Interviewer: What is the target, and where is the site?

Designer: It is a DUF6471 domain-containing protein from Sphingomonadaceae, and the site spans two helical stretches and the loop between them. All structures and outcomes here come from computation, not experiment.

Interviewer: The target sequence is: MADTEWEAKVKGLLKAELKRRNVSYAQLVEKLAAVGVVDSEPNIRNKLSRGKFTAVFLIQCLEAIGASSLRLSDG

The starting binder, a nanobody, is: QVQLQESGGGLVQPGGSLRLSCAASGYISSDDFMNWVRQAPGEGREWVSGITVKDGSTYYADSVKGRFTIARDNVKNTLYLLMDSLKSDDTAVYYCARAPPGEGGWRDNAYWGQGTQVTVSS

In silico complex, binder last:
């Protein structure tokens, strides 16, 4: 799988979790801040557009939105 | 070195209002996130509100939404927190914190003021 396919997969996973929970990027900034993480809405948009964010950022986002697990496939 | 000094705290009745100020000296990057963080007696620090330096976007914890307003005066290099409809649960030392965006967050890489006490008591 090419790197761009991996990037598309990881951003798709995070975007899906945000959508499932109806969390906007502005709300994500607030949720991240509540757990001690600083990011901005433009920075979040850039990260989610590119799919090049760190695993740490992914975990921080999942923690902030209250996700206890991440499903890597639909089935 | 950036120095931050908070003021405007005091004793107020429930339902009352206060305006906190944070005077910043030194360089503030356009990428910085300016924040109010509070600490109630016997509790950890709780993020309250933030404003981005670059575009002025404002953000609030759910516990203060609709009651508190954050603002920044670029000319005076001053951060404000207008607090309305105060409740006893708002009693805390309020800190101004400057943090660059990044993985460290406001807990690890922030510059902090000395804090100003807000007490909401009947």
């Amino acid at each position: 799988m090419a790197d761009t396919e991996w990037e598309a997969k990881v951003k798709g996973l995070l975007k899906a979790e945000l959508k499932r929970r109806n969390v906007s990027y502005a709300q994500l900034v607030e949720k991240l801040a509540a757990v001690g993480v600083v990011d901005s809405e433009p920075n979040i948009r850039n990260k989610l557009s590119r799919g090049k964010f760190t695993a740490v950022f992914l975990i921080q986002c999942l923690e902030a939105i209250g996700a206890s697990s991440l499903r890597l496939s639909d089935g | 070195q950036v120095q931050l000094q908070e003021s405007g705290g005091g004793l107020v009745q429930p339902g009352g209002s206060l305006r906190l100020s944070c005077a910043a000296s030194g360089y503030i990057s356009s990428d910085d996130f300016m924040n109010w963080v509070r600490q109630a007696p016997g509790e950890g620090r709780e993020w309250v509100s933030g404003i981005t330096v670059k575009d002025g976007s404002t953000y609030y914890a759910d516990s203060v939404k609709g009651r508190f307003t954050i603002a920044r005066d670029n000319v005076k290099n001053t951060l404000y927190l207008l607090m309305d409809s105060l409740k006893s649960d708002d009693t805390a030392v309020y800190y101004c914190a400057r943090a660059p965006p990044g993985e460290g967050g406001w807990r690890d890489n922030a510059y902090w003021g000395q804090g100003t006490q807000v007490t909401v008591s009947s």

Numbering runs sequentially along each chain, without an antibody scheme. What are Phe33→Lys in CDR1 and Trp106→Pro in CDR3 together likely to do to binding?

Designer: Likely diminish it. Two aromatic side chains give way to a charge and a rigid ring, but neither design has a reliable pose to explain the loss. The start remains the incumbent, the best design so far, on which variants are built.

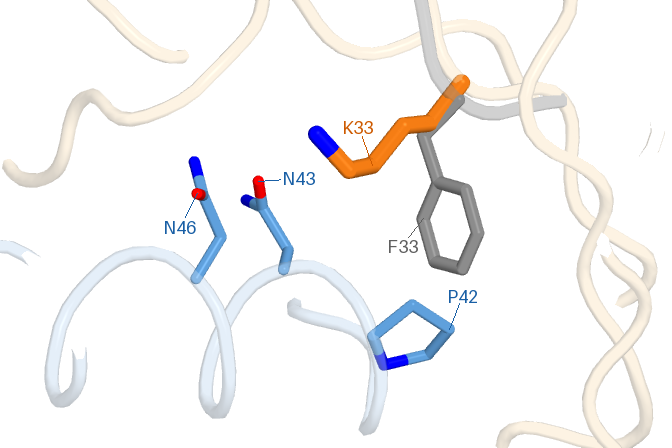
Phe33→Lys near target Pro42, Asn43 and Asn46, with the old side chain gray, the new one orange and target residues blue. Here and below, any dashes link polar atoms that lie close in one sampled model; some don't hold up in repeat predictions, and the text doesn't count them.

Interviewer: Tell me whether the Gly104→Ser variant gains or loses affinity.

Designer: It is predicted to lose affinity. Serine adds a hydroxyl and restricts the CDR3 backbone, but the binder's placement is too uncertain to assign contacts.

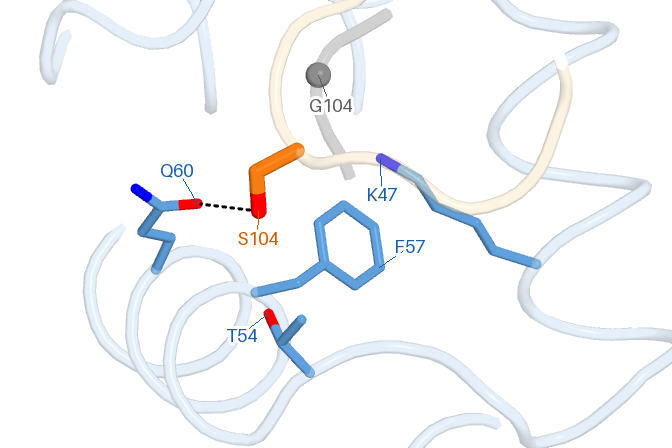
Gly104→Ser with target Lys47, Thr54, Phe57 and Gln60.

Interviewer: Can I order Asp55→Tyr with Arg107→Tyr without worrying about losing binding?

Designer: No, predicted binding drops. Tyrosines replace charges in CDR2 and CDR3, and without a dependable pose the cause stays open.

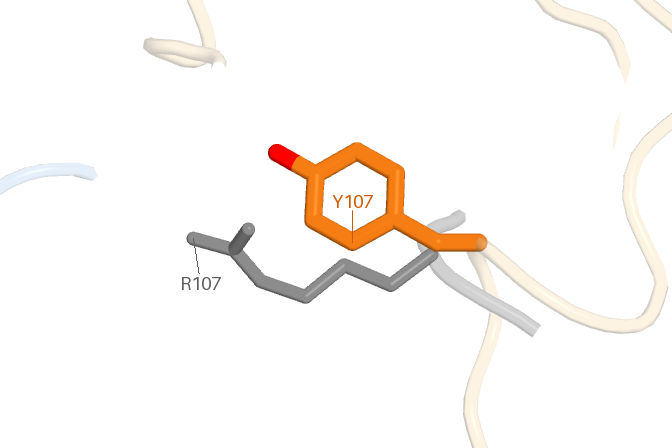
Arg107→Tyr, with no target residue close enough to draw.

Interviewer: Good or bad for binding: Gly105→Pro with Trp106→Gln?

Designer: Bad, in the prediction. The pair should stiffen CDR3 and removes its largest aromatic group, and the binder still finds no convincing position.

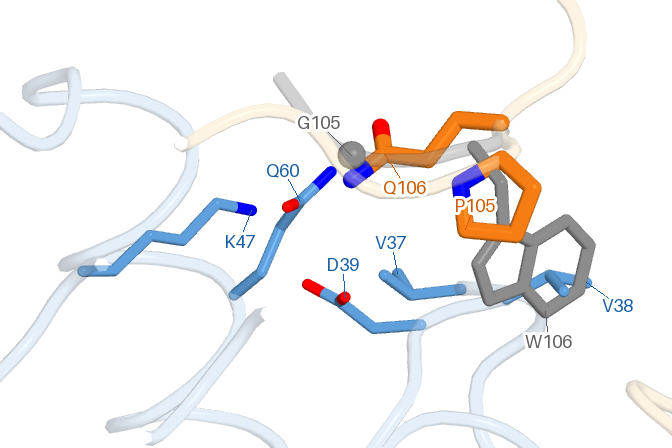
Gly105→Pro and Trp106→Gln with target Val37, Val38, Asp39, Lys47 and Gln60.

Interviewer: Suppose Tyr59→Phe and Glu103→Asp were present. Would this be a poorer binder?

Designer: Yes, it is expected to be poorer. CDR2 loses a hydroxyl and an acidic CDR3 side chain shortens, with no trustworthy contacts to show which matters.

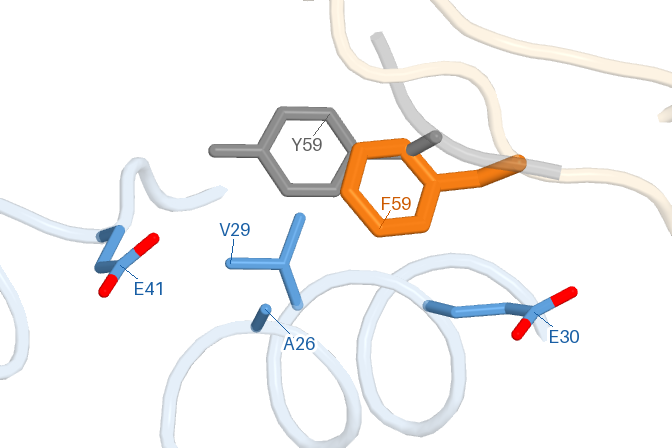
Tyr59→Phe with target Ala26, Val29, Glu30 and Glu41.

Interviewer: True or false: relative to the incumbent, Pro100→Ser would favor binding.

Designer: False; it is predicted to disfavor binding. Serine should loosen CDR3, but the pose remains unresolved and offers no explanation.

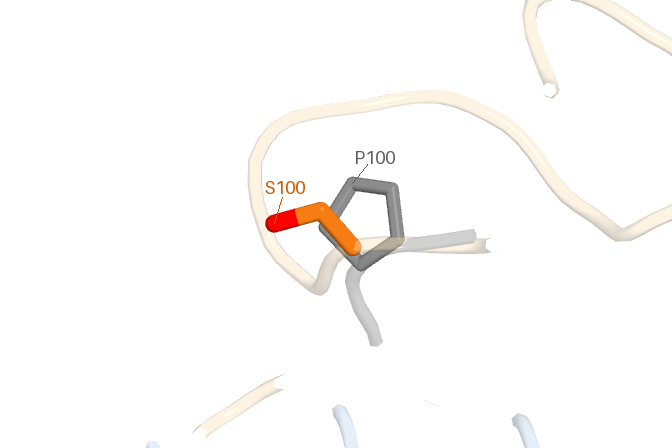
Pro100→Ser, with no target residue within drawing range.

Interviewer: What's Asn35→Met likely to do to binding?

Designer: Likely enhance it, by a large computed margin. The binder now has a credible pose, in which Met35 of CDR1 just grazes target Val38. So light a contact hardly explains the gain; replacing a polar amide with a hydrophobic chain may help the binder's own loops settle. This variant becomes the incumbent.

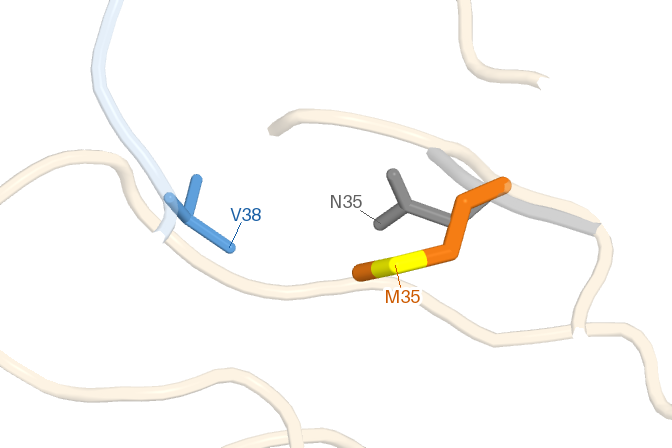
Asn35→Met with target Val38.

Interviewer: Does the Gly105→Leu variant gain or lose affinity?

Designer: It loses predicted affinity. Glycine skims target Gly36 and Val37, and leucine adds only a brush with target Gln60. Binder Phe33 and Pro101 gain packing against target Val29 and Ser40 respectively, while binder Glu103 leaves target Phe57. These mixed changes give no clear cause.

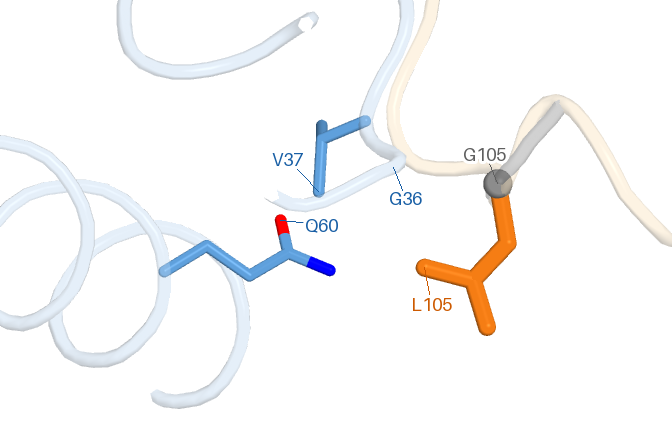
Gly105→Leu with target Gly36, Val37 and Gln60.

Interviewer: Can I order Phe33→Leu with Gly104→Met without risking binding?

Designer: No, modelled binding drops sharply. Leucine rests against target Val38 as phenylalanine does. Methionine, however, finds no stable partner, whereas glycine lightly touches target Gly36, Val37 and Val38. Binder Glu103 again loses target Phe57. This pair alone cannot apportion the blame.

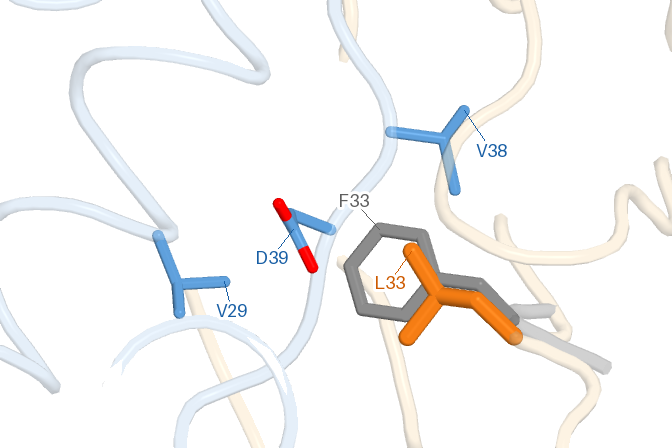
Phe33→Leu with target Val29, Val38 and Asp39.

Interviewer: Good or bad for binding: Tyr59→Trp?

Designer: Very bad, as computed. In the incumbent, this CDR2 tyrosine lies against target Ala26, Val29, Glu30 and Glu41, and hydrogen-bonds to that last glutamate. With tryptophan, the pose becomes unreliable. The larger ring probably fits poorly and cannot reproduce the hydroxyl's bond.

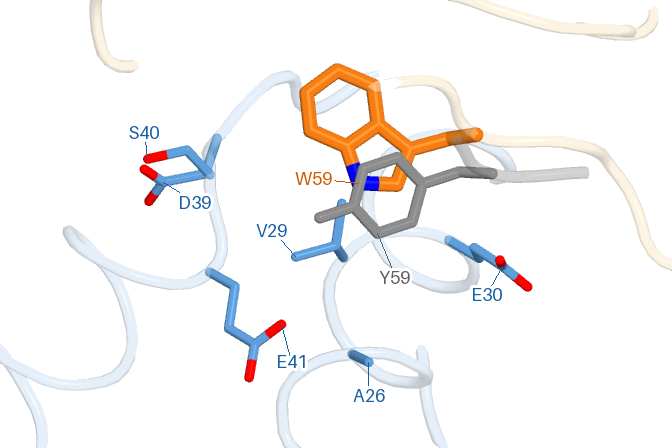
Tyr59→Trp with target Ala26, Val29, Glu30, Asp39, Ser40 and Glu41.

Interviewer: Suppose Met35→Arg were present. Would the binder become poorer?

Designer: Yes, far poorer in the prediction. Methionine's light touch on target Val38 gives way to no dependable pose at all. Since methionine beats both asparagine and arginine, I infer that this position prefers a nonpolar side chain.

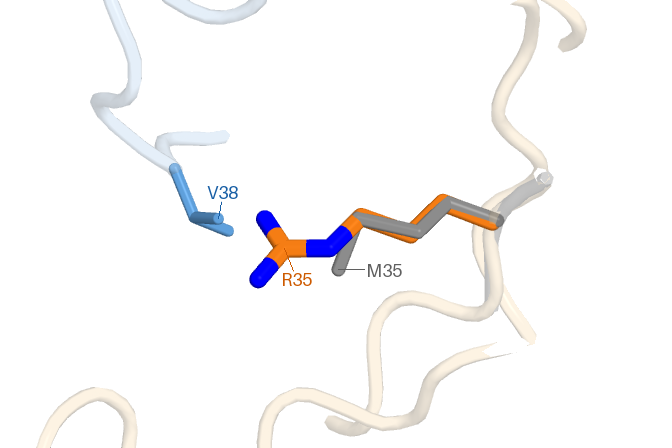
Met35→Arg with target Val38.

Interviewer: True or false: Phe33→Leu alone would favor binding over the incumbent.

Designer: False; expected binding weakens. Leucine keeps the contact with target Val38, but binder Glu103 loses its hydrogen bond to target Thr54 and its packing against target Phe57. Phenylalanine may simply fit this space better. The loss is smaller than with Gly104→Met included, suggesting that methionine adds harm of its own.

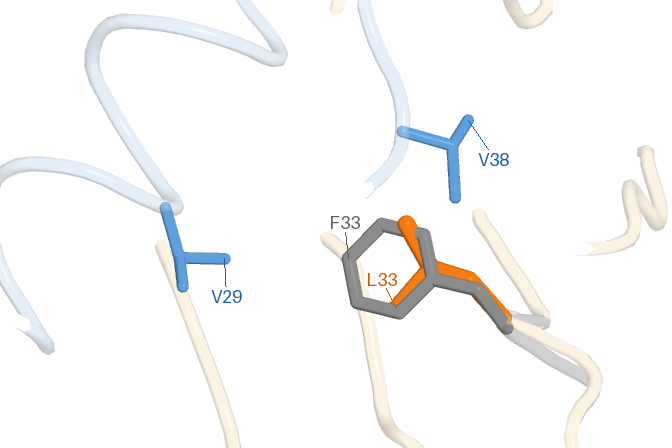
Phe33→Leu with target Val29 and Val38.

Interviewer: What are Pro100→Ser and Gly104→Ser together likely to do?

Designer: Enhance predicted binding, so both join Met35 in the incumbent. Ser100 grazes target Val38 as proline does, while Ser104 keeps only that valine among glycine's three light contacts. Binder Pro101 now settles against target Val38 and Ser40, which may outweigh binder Glu103 losing target Thr54 and Phe57.

Each serine is unfavorable alone in the starting design. Whether they need each other or need Met35 is unresolved, so neither gets separate credit.

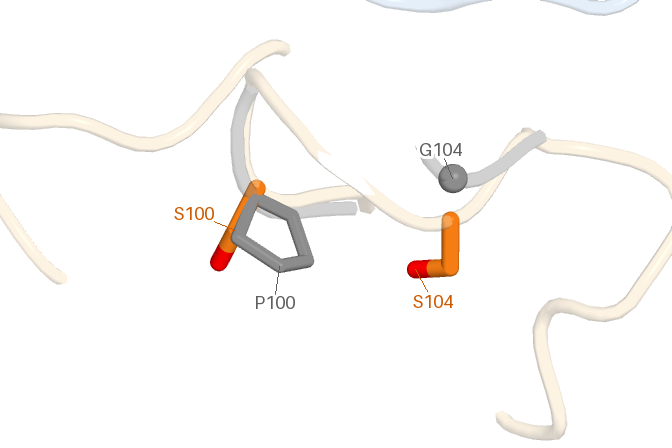
Pro100→Ser and Gly104→Ser, with no target residue near enough to show.

Interviewer: Tell me whether the Trp106→Pro variant gains or loses affinity.

Designer: It loses a great deal of predicted affinity. Trp106 lies against target Gly36 and Val38, hydrogen-bonds to the backbone of target Ala33, and makes a backbone-to-backbone bond with that same glycine. Proline leaves no credible pose, plausibly because it lacks the broad ring and has no NH to donate.

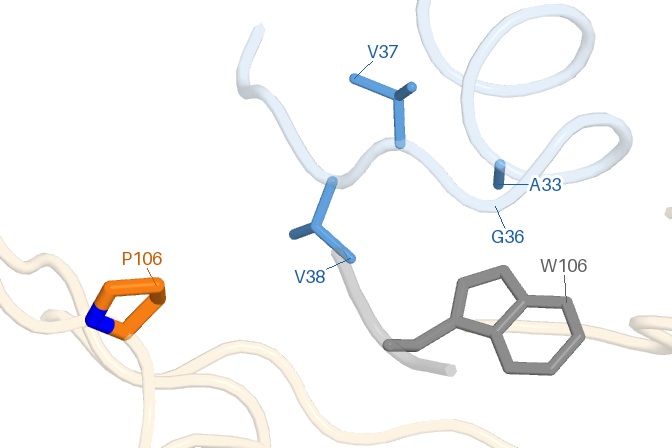
Trp106→Pro with target Ala33, Gly36, Val37 and Val38.

Interviewer: Can I order Ser100→Gly and expect to keep binding?

Designer: No, computed binding falls. Either residue only brushes target Val38, but neighboring binder Pro101 loses its packing against target Val38, Asp39 and Ser40. Glycine may leave the loop too mobile, with serine offering a compromise between that freedom and proline's rigidity.

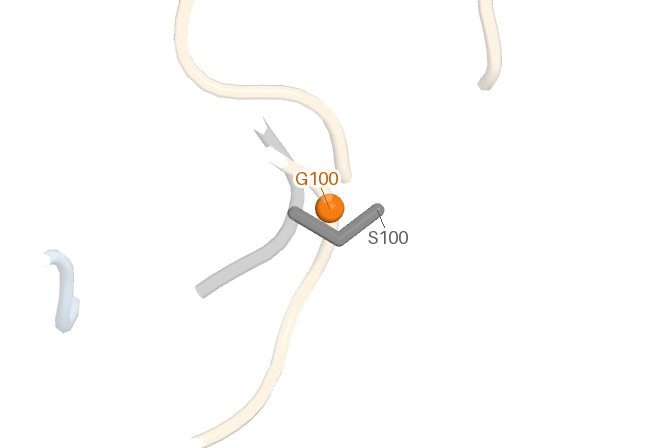
Ser100→Gly, with no target residue close enough to appear.

Interviewer: Good or bad for binding: Tyr59→His with Trp106→Val?

Designer: Very bad, by prediction. Tyrosine's contacts with the target helices and tryptophan's hold around target Gly36 give way to an uncertain pose. Both replacements are smaller and probably cover less surface, though their effects cannot be separated.

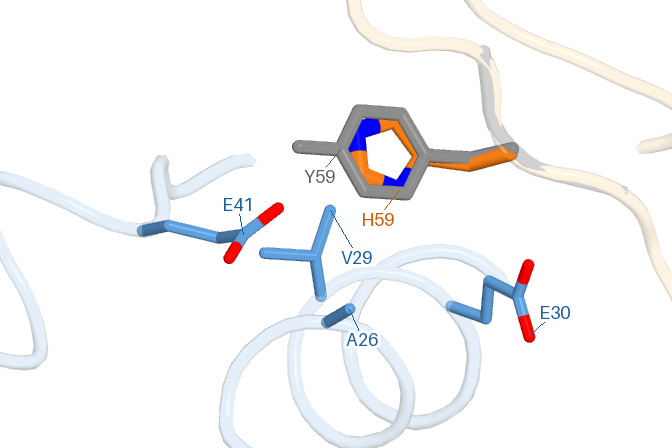
Tyr59→His with target Ala26, Val29, Glu30 and Glu41.

Interviewer: Suppose Phe33→Trp and Gly105→Arg were present. Would this be a poorer binder?

Designer: Yes, much poorer as modelled. Tryptophan keeps phenylalanine's packing against target Val29 and Val38 and adds a hydrogen bond to the backbone of target Asp39. Arginine skims target Gly36 and Gln60, where glycine skims Gly36 and Val38. Meanwhile, binder Tyr59 loses both its bond and its packing with target Glu41, and binder Ala99 loses target Val38. The added bulk may displace more than one new bond can repay.

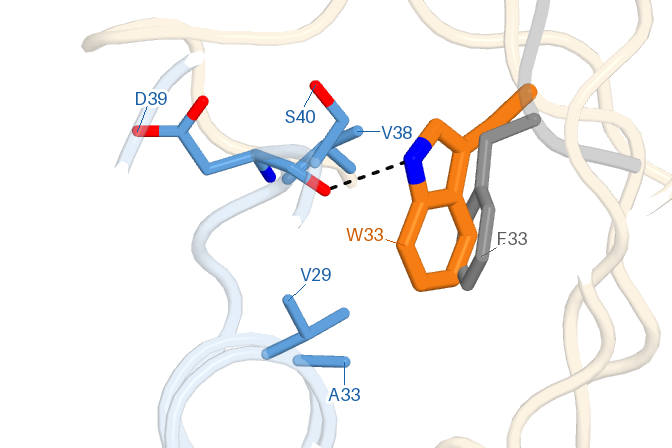
Phe33→Trp with target Val29, Ala33, Val38, Asp39 and Ser40.

Interviewer: Which design comes out best overall?

Designer: The one carrying Asn35→Met, Pro100→Ser and Gly104→Ser. Its predicted binding is far better than the start's, although confidence in its interface is only moderate.

Its sequence is: QVQLQESGGGLVQPGGSLRLSCAASGYISSDDFMMWVRQAPGEGREWVSGITVKDGSTYYADSVKGRFTIARDNVKNTLYLLMDSLKSDDTAVYYCARASPGESGWRDNAYWGQGTQVTVSS

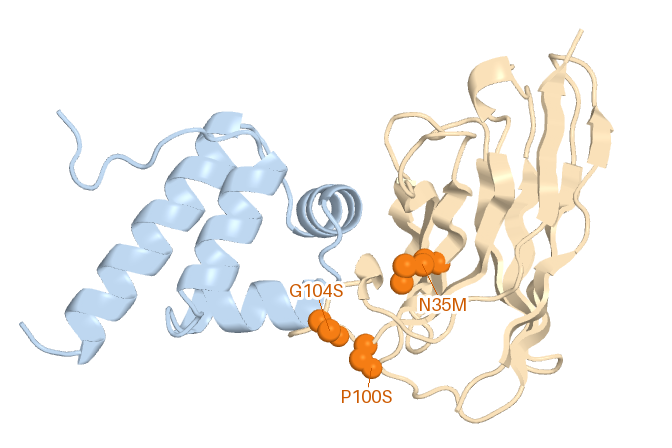
The final complex, with the target pale blue, the binder pale orange and side chains that differ from the start as orange spheres.

Interviewer: So what does this target want from a binder?

Designer: The predictions favor nonpolar packing around target Val38, supplied by binder Phe33, Ala99, Pro101 and Trp106. Binder Gly102, Trp106 and Arg107 add hydrogen bonds to the target's backbone. On the helices, binder Tyr59 combines ring packing with a bond to target Glu41. The framework contributes too, though no variant probes it: Trp47 rests against target Glu30, Ala33 and Ala34, while that glutamate forms a salt bridge with binder Lys65 and a bond to the backbone of binder Tyr60, despite the like charge of binder Asp62 nearby.

Within the binder, the predictions favor keeping Tyr59, Trp106 and Phe33, with hydrophobic methionine at 35 and, alongside it, small serines at 100 and 104 and glycine at 105. They disfavor a polar or charged residue at 35, resizing those three aromatics, glycine at 100, and bulky side chains at 104 or 105.